The binder covered a patch of loops, with adjoining strand and helix, on a periplasmic binding protein from Enterobacterales. Leucines and prolines lay there among charged and polar side chains. The binder was a nanobody, and residues are numbered sequentially along each chain shown. Every structure and binding effect described here was computed, not measured.

Target sequence: MSWEEWPLGISSGRYDAALVNIAVTEDRKKKYDFATYRTDSLAFSVRENSPIRQIHDARDLSGLKVVVGSGTNQERILLDWNAQNKRQHLPEATPVYLTDDAAVNLALLSGRVDVLFGPQAAASYKAALTGQTRVVGLGPKLAQVAVTTKKGNGLVYALQAALNSSIKNGTYQQVMTRWGEQKEAVTVSQVNPPGITY

Starting nanobody: QVQLQESGGGLVQAGGSLRLSCAASGTTFIIIWSGWYRQAPGKERELVASIHLTGSIYYADSVKGRFTISRDNAKNTVYLQMNSLKPEDTAVYYCAVLAWGSTSDSTSELYWGQGTQVTVSS

Predicted complex (target, then binder):
Amino acid sequence: MSWEEWPLGISSGRYDAALVNIAVTEDRKKKYDFATYRTDSLAFSVRENSPIRQIHDARDLSGLKVVVGSGTNQERILLDWNAQNKRQHLPEATPVYLTDDAAVNLALLSGRVDVLFGPQAAASYKAALTGQTRVVGLGPKLAQVAVTTKKGNGLVYALQAALNSSIKNGTYQQVMTRWGEQKEAVTVSQVNPPGITY
Amino acid sequence: QVQLQESGGGLVQAGGSLRLSCAASGTTFIIIWSGWYRQAPGKERELVASIHLTGSIYYADSVKGRFTISRDNAKNTVYLQMNSLKPEDTAVYYCAVLAWGSTSDSTSELYWGQGTQVTVSS
């Protein structure tokens, strides 16, 4: 199931559940049920030899070329930060829409773009694996990532129970450690926790 | 604190050239970017050109091909070379600098120069 397919696939009943890294949002909770299985944060990455020391807030992105995915939470944050910078008479960051991982890496390492703004886990993994990039900051919002079901059919509680069972027996921790995601681990799966508002 | 000293403004005939300079001084700071804004009477201040510490450069469409921004990092100085000047380039030109302060946990701060008048006569 692709990212594009999950909303219709779940709502039409073609699929019972989706596990495509779906963040809990208040808008989505109107149509779907969620059982959380990890947190996620967004990260700013630069090439290792970049002069950029840190990115704390919108002003630190002023004038930079920033790779983001179209239709993502990070794009929405970037556009909001650009609006903040514009109100303060600062240059906006330029969004760069590259979808191919190899093209993104090449553009970042060559300096054709300045920053990659995307999932923290992927950024940290690539930094550790290659030593060619580093994380210089986190985005302003923490996401709860969840398995997603059609609202009201009760399946979400069975999925929550399965997740909590795996947490209790240690299997969940083994999986999270194996994938280097222990910093994103939860201690309990929650159904429909407070989500991101947009 | 960062202090900005602009120089190089003045009166020039259309078609002429001017070079603006902006020297940054003060306690320890790291410049994130430097830029030139201008404000003509009755108009809003507009960004004319900027240069980021990464080397990325921006120009407003109205000056592209005529103006060149550059910097000397050793002197903490940014320059605006203005060629083929037109009467519509008449404005007060302001240097602006975005910089991290002296501590690693400081947010960036925006600093402004006092402005220098550029007048282009027809």

At the start, the binder's CDR2 lay against target Pro51, Ile52, Leu64 and Asp114, while CDR3 reached target Ile52 through Gln54, Arg59, Asp60 and Leu90. CDR1 and the framework met target Arg53, Ser62 and the loop from His89 to Pro91.

The H52N variant was dropped, as it was predicted to bind worse. In CDR2, His52 had rested against target Leu64, and with asparagine the complex could not be modelled reliably. The smaller amide may have been a poor substitute for a flat ring beside leucine.

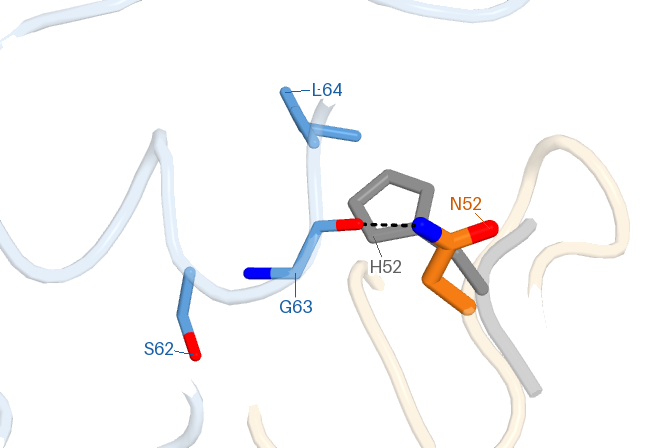
H52N beside target Ser62, Gly63 and Leu64, with the old side chain gray, the new one orange and target residues blue. Each close-up shows one of several predicted models, with close polar atoms joined by dashes; the text follows the consensus of the predictions, so the two can differ.

Predicted affinity following T54R turned out lower. Thr54 of CDR2 had touched target Ile52 and hydrogen-bonded to Asp114. Arginine can pair with aspartate, yet no dependable binding mode emerged, suggesting that its long side chain did not fit where threonine had.

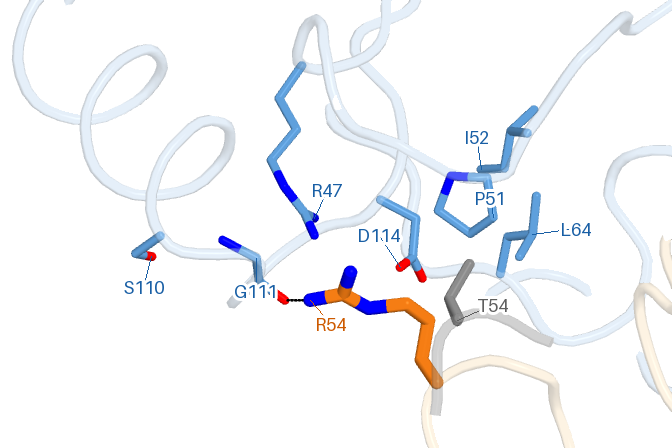
T54R among target residues including Arg47, Ile52 and Asp114.

With S108G, computed binding deteriorated versus the current lead. Ser108 in CDR3 had hydrogen-bonded to target Asp60 and, through its backbone, to Arg59. Glycine left the binder's placement uncertain, perhaps because it removed the hydroxyl and loosened the loop.

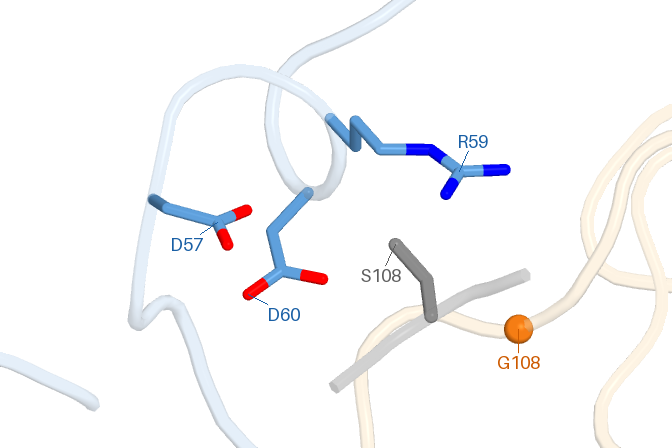
S108G with target Asp57, Arg59 and Asp60.

In terms of predicted binding, L98I was a step backward. Leu98 of CDR3 had leaned on target Arg59, whereas the isoleucine design found no convincing fit. The two side chains are equal in size, so branching closer to the backbone was a plausible cause.

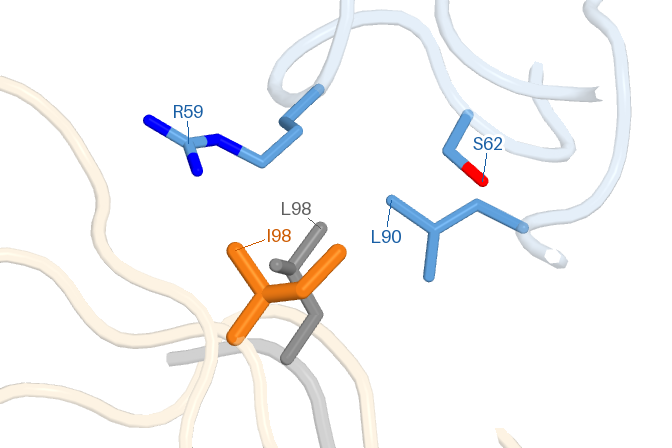
L98I with target Arg59, Ser62 and Leu90.

Versus the current lead, S108M was expected to bind worse. Methionine offered no hydroxyl for target Asp60, and the modelled complex was too uncertain to show whether the backbone bond to Arg59 survived. A long nonpolar chain probably suited this charged spot poorly.

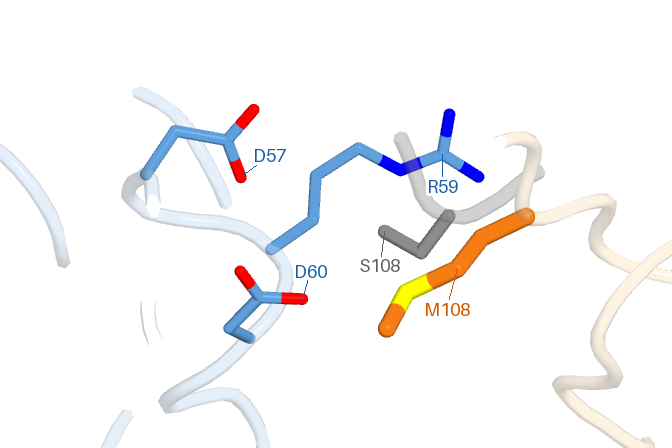
S108M with target Asp57, Arg59 and Asp60.

D105Y left predicted binding about as it was. Asp105 in CDR3 had no stable partner, while tyrosine lay against target Arg53 and made a backbone hydrogen bond to Gln54. However, binder Trp100 lost target Ile52, and binder Ser108 lost its bond to Asp60. Gains and losses may have cancelled, and the mutation was not kept.

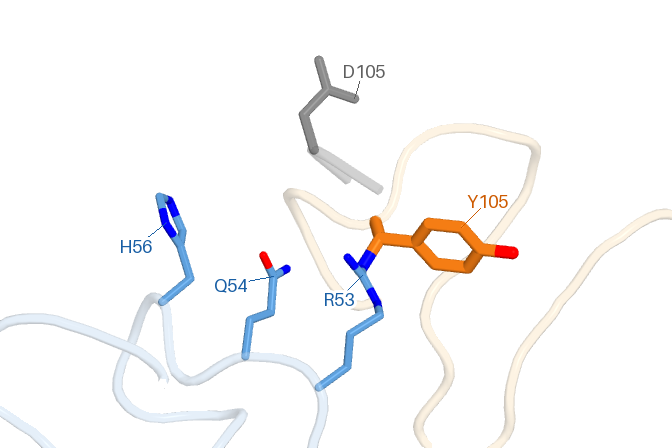
D105Y with target Arg53, Gln54 and His56.

The L110T variant was set aside as a weaker binder in the prediction. Leu110 of CDR3 had made a hydrophobic contact with target Leu90. Threonine gave no trustworthy arrangement, possibly being too short and polar to replace that contact.

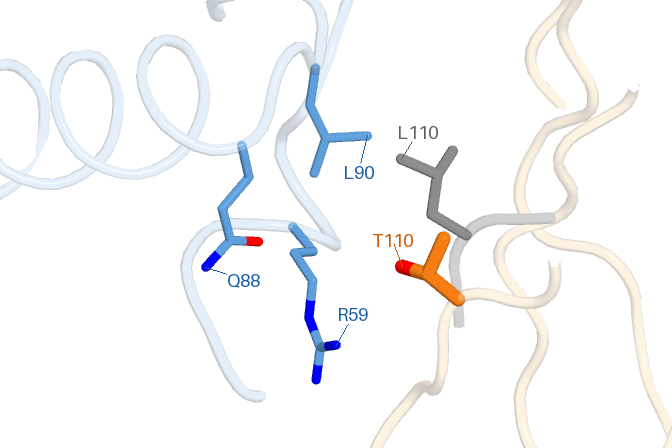
L110T with target Arg59, Gln88 and Leu90.

Computed affinity following L110W also came out lower. With an indole replacing the leucine that had met target Leu90, the binder could not be placed with confidence. Since both a smaller and a larger residue fared worse, the position seemed to depend on leucine's shape.

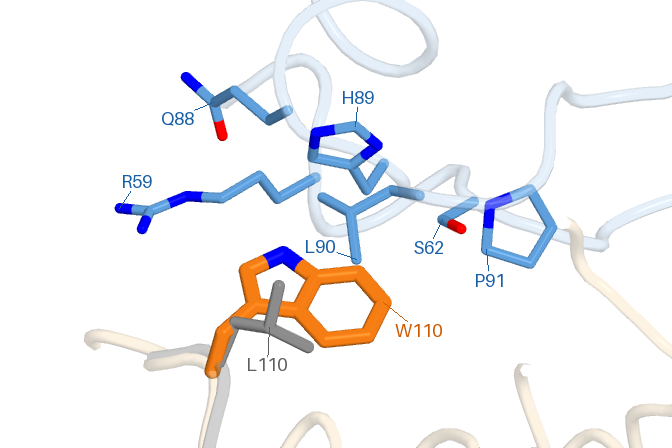
L110W laid onto the earlier design's pose, with target residues including Gln88, His89 and Leu90.

With I30W, modelled binding held steady, and the current lead stayed in place. Isoleucine and tryptophan at this CDR1 position both rested on target Arg53. The larger ring found no additional partner, which may be why it added nothing.

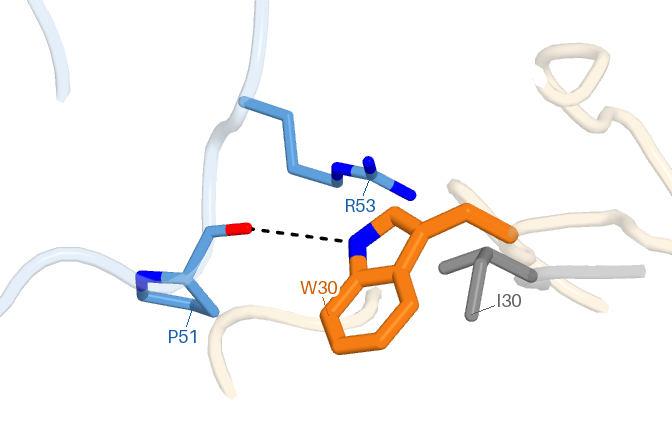
I30W with target Pro51 and Arg53.

For predicted binding, W33L was an improvement, and this design became the current lead. Trp33 in CDR1 had hydrogen-bonded to target Ser62 and touched Leu90 and Pro91. Leucine nestled against Ser62 and Pro91 without the hydrogen bond. Elsewhere, binder Thr54 gained target Pro51, binder Ile30 lost Arg53, and binder Trp100 lost Ile52 and Gln54. Those contacts alone did not explain the gain, though a smaller side chain may have let the binder settle more comfortably.

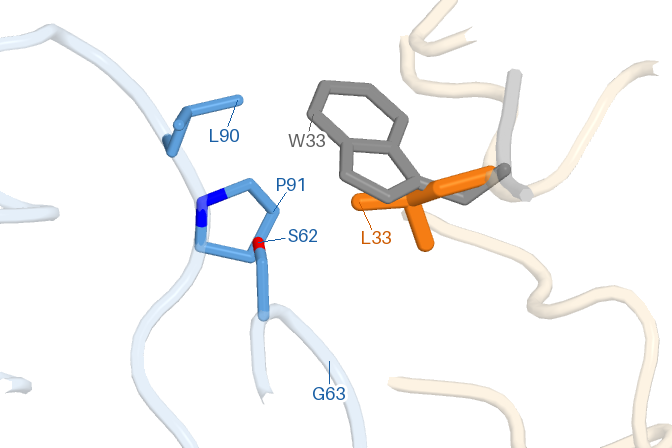
W33L with target Ser62, Gly63, Leu90 and Pro91.

Against that lead, W100R was predicted to bind far better, and it was carried forward with W33L. Trp100 of CDR3 had lain against target Arg53. The new arginine put a positive charge near that same positive residue, which would ordinarily be unfavorable. The contacts therefore left this large gain unexplained.

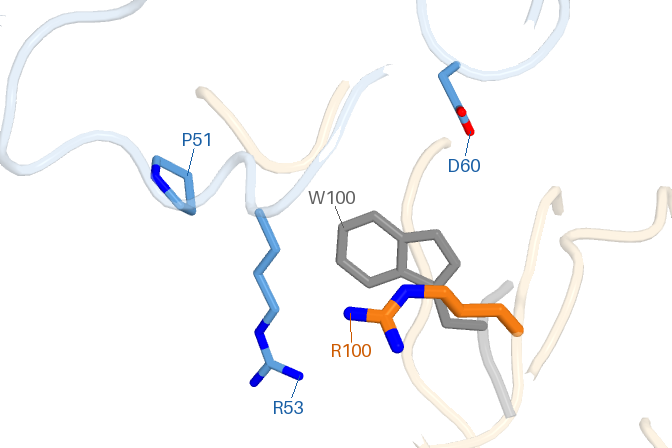
W100R with target Pro51, Arg53 and Asp60.

What L98E did to predicted binding was weaken it greatly. In the current lead, binder Leu98 sat against target Leu90, and glutamate produced no credible complex. Although target Arg59 was nearby, the cost of putting a carboxylate into a hydrophobic contact probably outweighed any attraction.

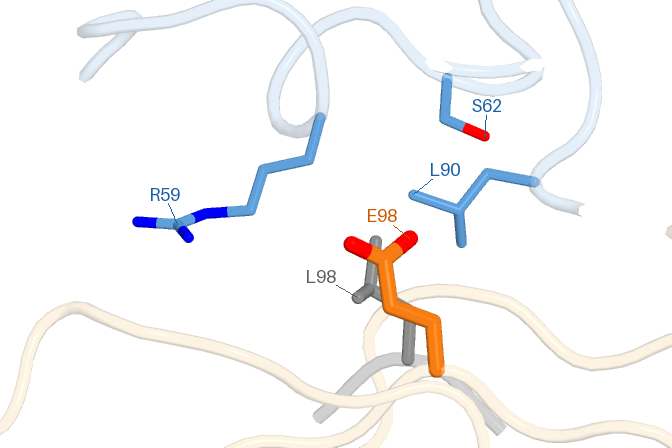
L98E with target Arg59, Ser62 and Leu90.

The S104P variant was a keeper, computed to bind the target better. Ser104 in CDR3 had by then lost its original backbone hydrogen bond to target Gln54, and proline restored it. Proline has no backbone NH to donate, so its ring presumably helped by holding the loop with a carbonyl facing the target.

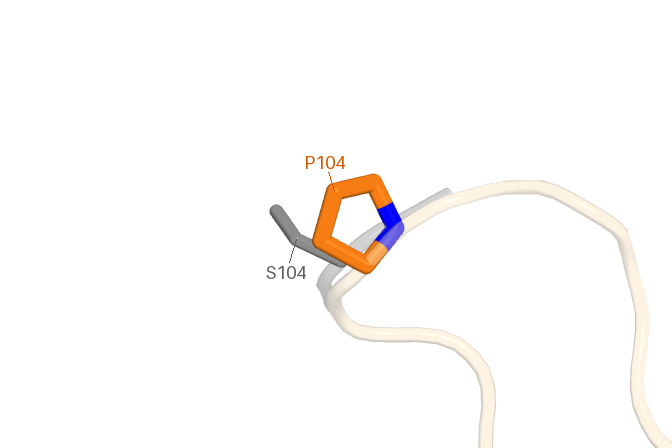
S104P, with no target residue close enough to be drawn.

Expected affinity following S108Y turned out lower. Tyrosine kept serine's backbone hydrogen bond to target Arg59 but added no contact, and binder His52 lost touch with target Gly63. The bulky ring may have nudged the binder enough to disturb CDR2.

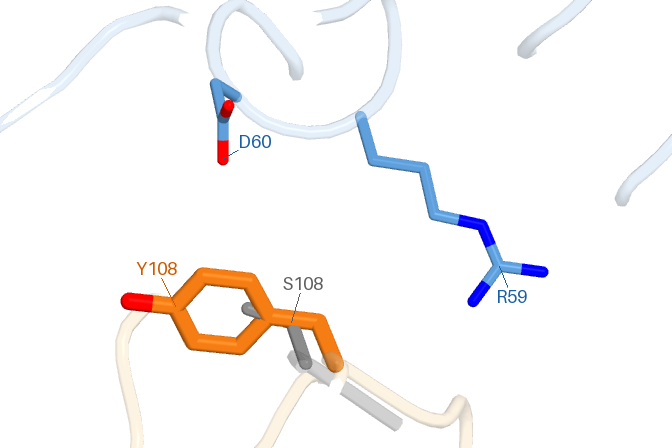
S108Y with target Arg59 and Asp60.

After E109W, predicted binding held level with the current lead, and the mutation was not retained. Glutamate and tryptophan at this CDR3 position each only grazed target Arg59, so charge and size apparently mattered little there.

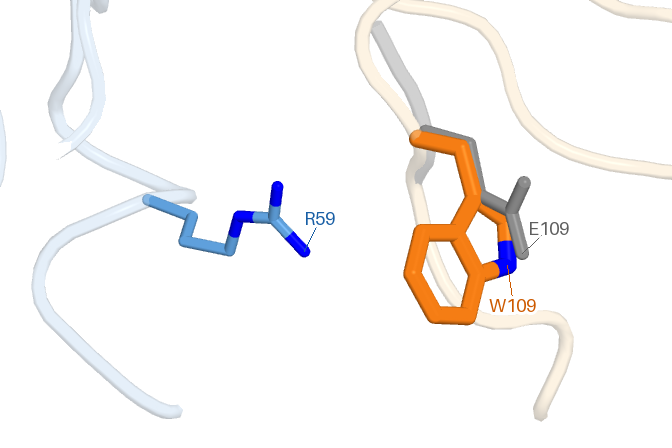
E109W with target Arg59.

In terms of modelled binding, H52N, now made on the current lead, was again a step backward. His52 had rested on target Gly63 and Leu64, whereas asparagine hydrogen-bonded to the Gly63 backbone. Binder Leu53 gained target Ile52, binder Arg100 formed a salt bridge with Asp60, and binder Pro104 made a backbone hydrogen bond to His56. Meanwhile, binder Ser56 lost its hydrogen bond to target Asp114, and binder Leu98 and Leu110 lost Leu90 and His89, respectively. The new contacts were apparently worth less than those given up.

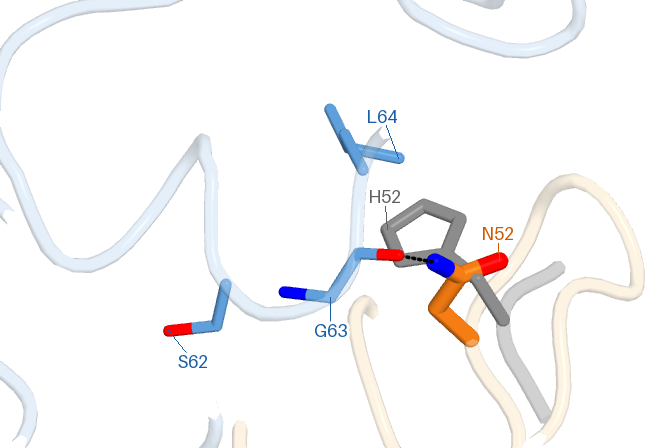
H52N with target Ser62, Gly63 and Leu64.

Versus the current lead, L53F bound worse in the prediction. Leu53 of CDR2 had touched target Pro51, and phenylalanine reached both Pro51 and Ile52. The wider contact did not account for the decline, although a rigid ring may have fitted less easily.

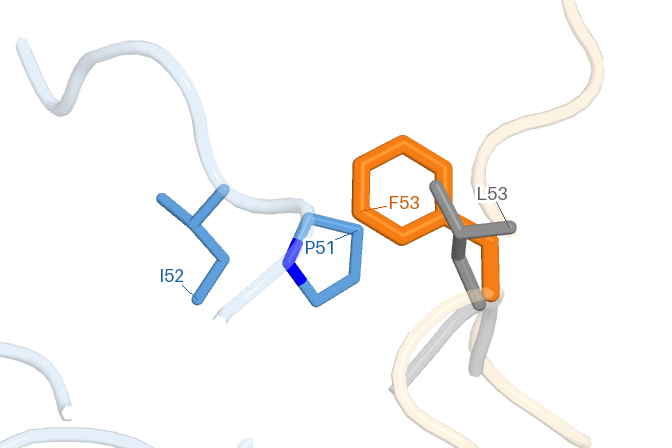
L53F with target Pro51 and Ile52.

The best design overall carried W33L, W100R and S104P. It was predicted to bind far better than the starting nanobody, and its interface was modelled with confidence.

Final nanobody: QVQLQESGGGLVQAGGSLRLSCAASGTTFIIILSGWYRQAPGKERELVASIHLTGSIYYADSVKGRFTISRDNAKNTVYLQMNSLKPEDTAVYYCAVLARGSTPDSTSELYWGQGTQVTVSS

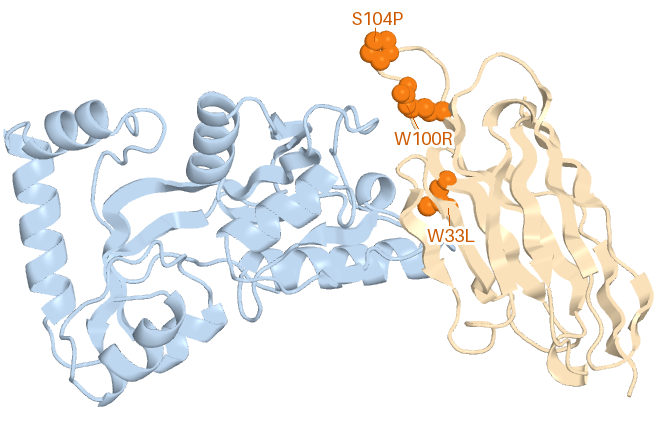
The final complex, with the target pale blue, the binder pale orange and the side chains that differ from the start as orange spheres.

Taken together, the predictions favored medium-sized hydrophobic side chains on the target's prolines and leucines: binder Leu33 on Pro91 and neighboring Ser62, Leu53 on Pro51, and Leu98 and Leu110 on Leu90. Framework Tyr37, Leu47 and Trp112, which were never varied, also covered target His89 and Pro91. In CDR2, the preference was for the His52 ring against target Gly63 and Leu64, and for compact Thr54, which joined binder Ser56 in hydrogen-bonding to target Asp114. CDR3 did best with Pro104 and Ser108 offering their backbones to target Gln54 and Arg59, and with arginine at position 100, for reasons that remained unclear.

The predictions argued against polar or reshaped replacements for binder Leu98 and Leu110, above all glutamate at 98. They also disfavored asparagine at binder position 52, added bulk at 53, 54 and 108, and glycine at 108. Large aromatics at binder positions 30, 105 and 109 brought no computed benefit.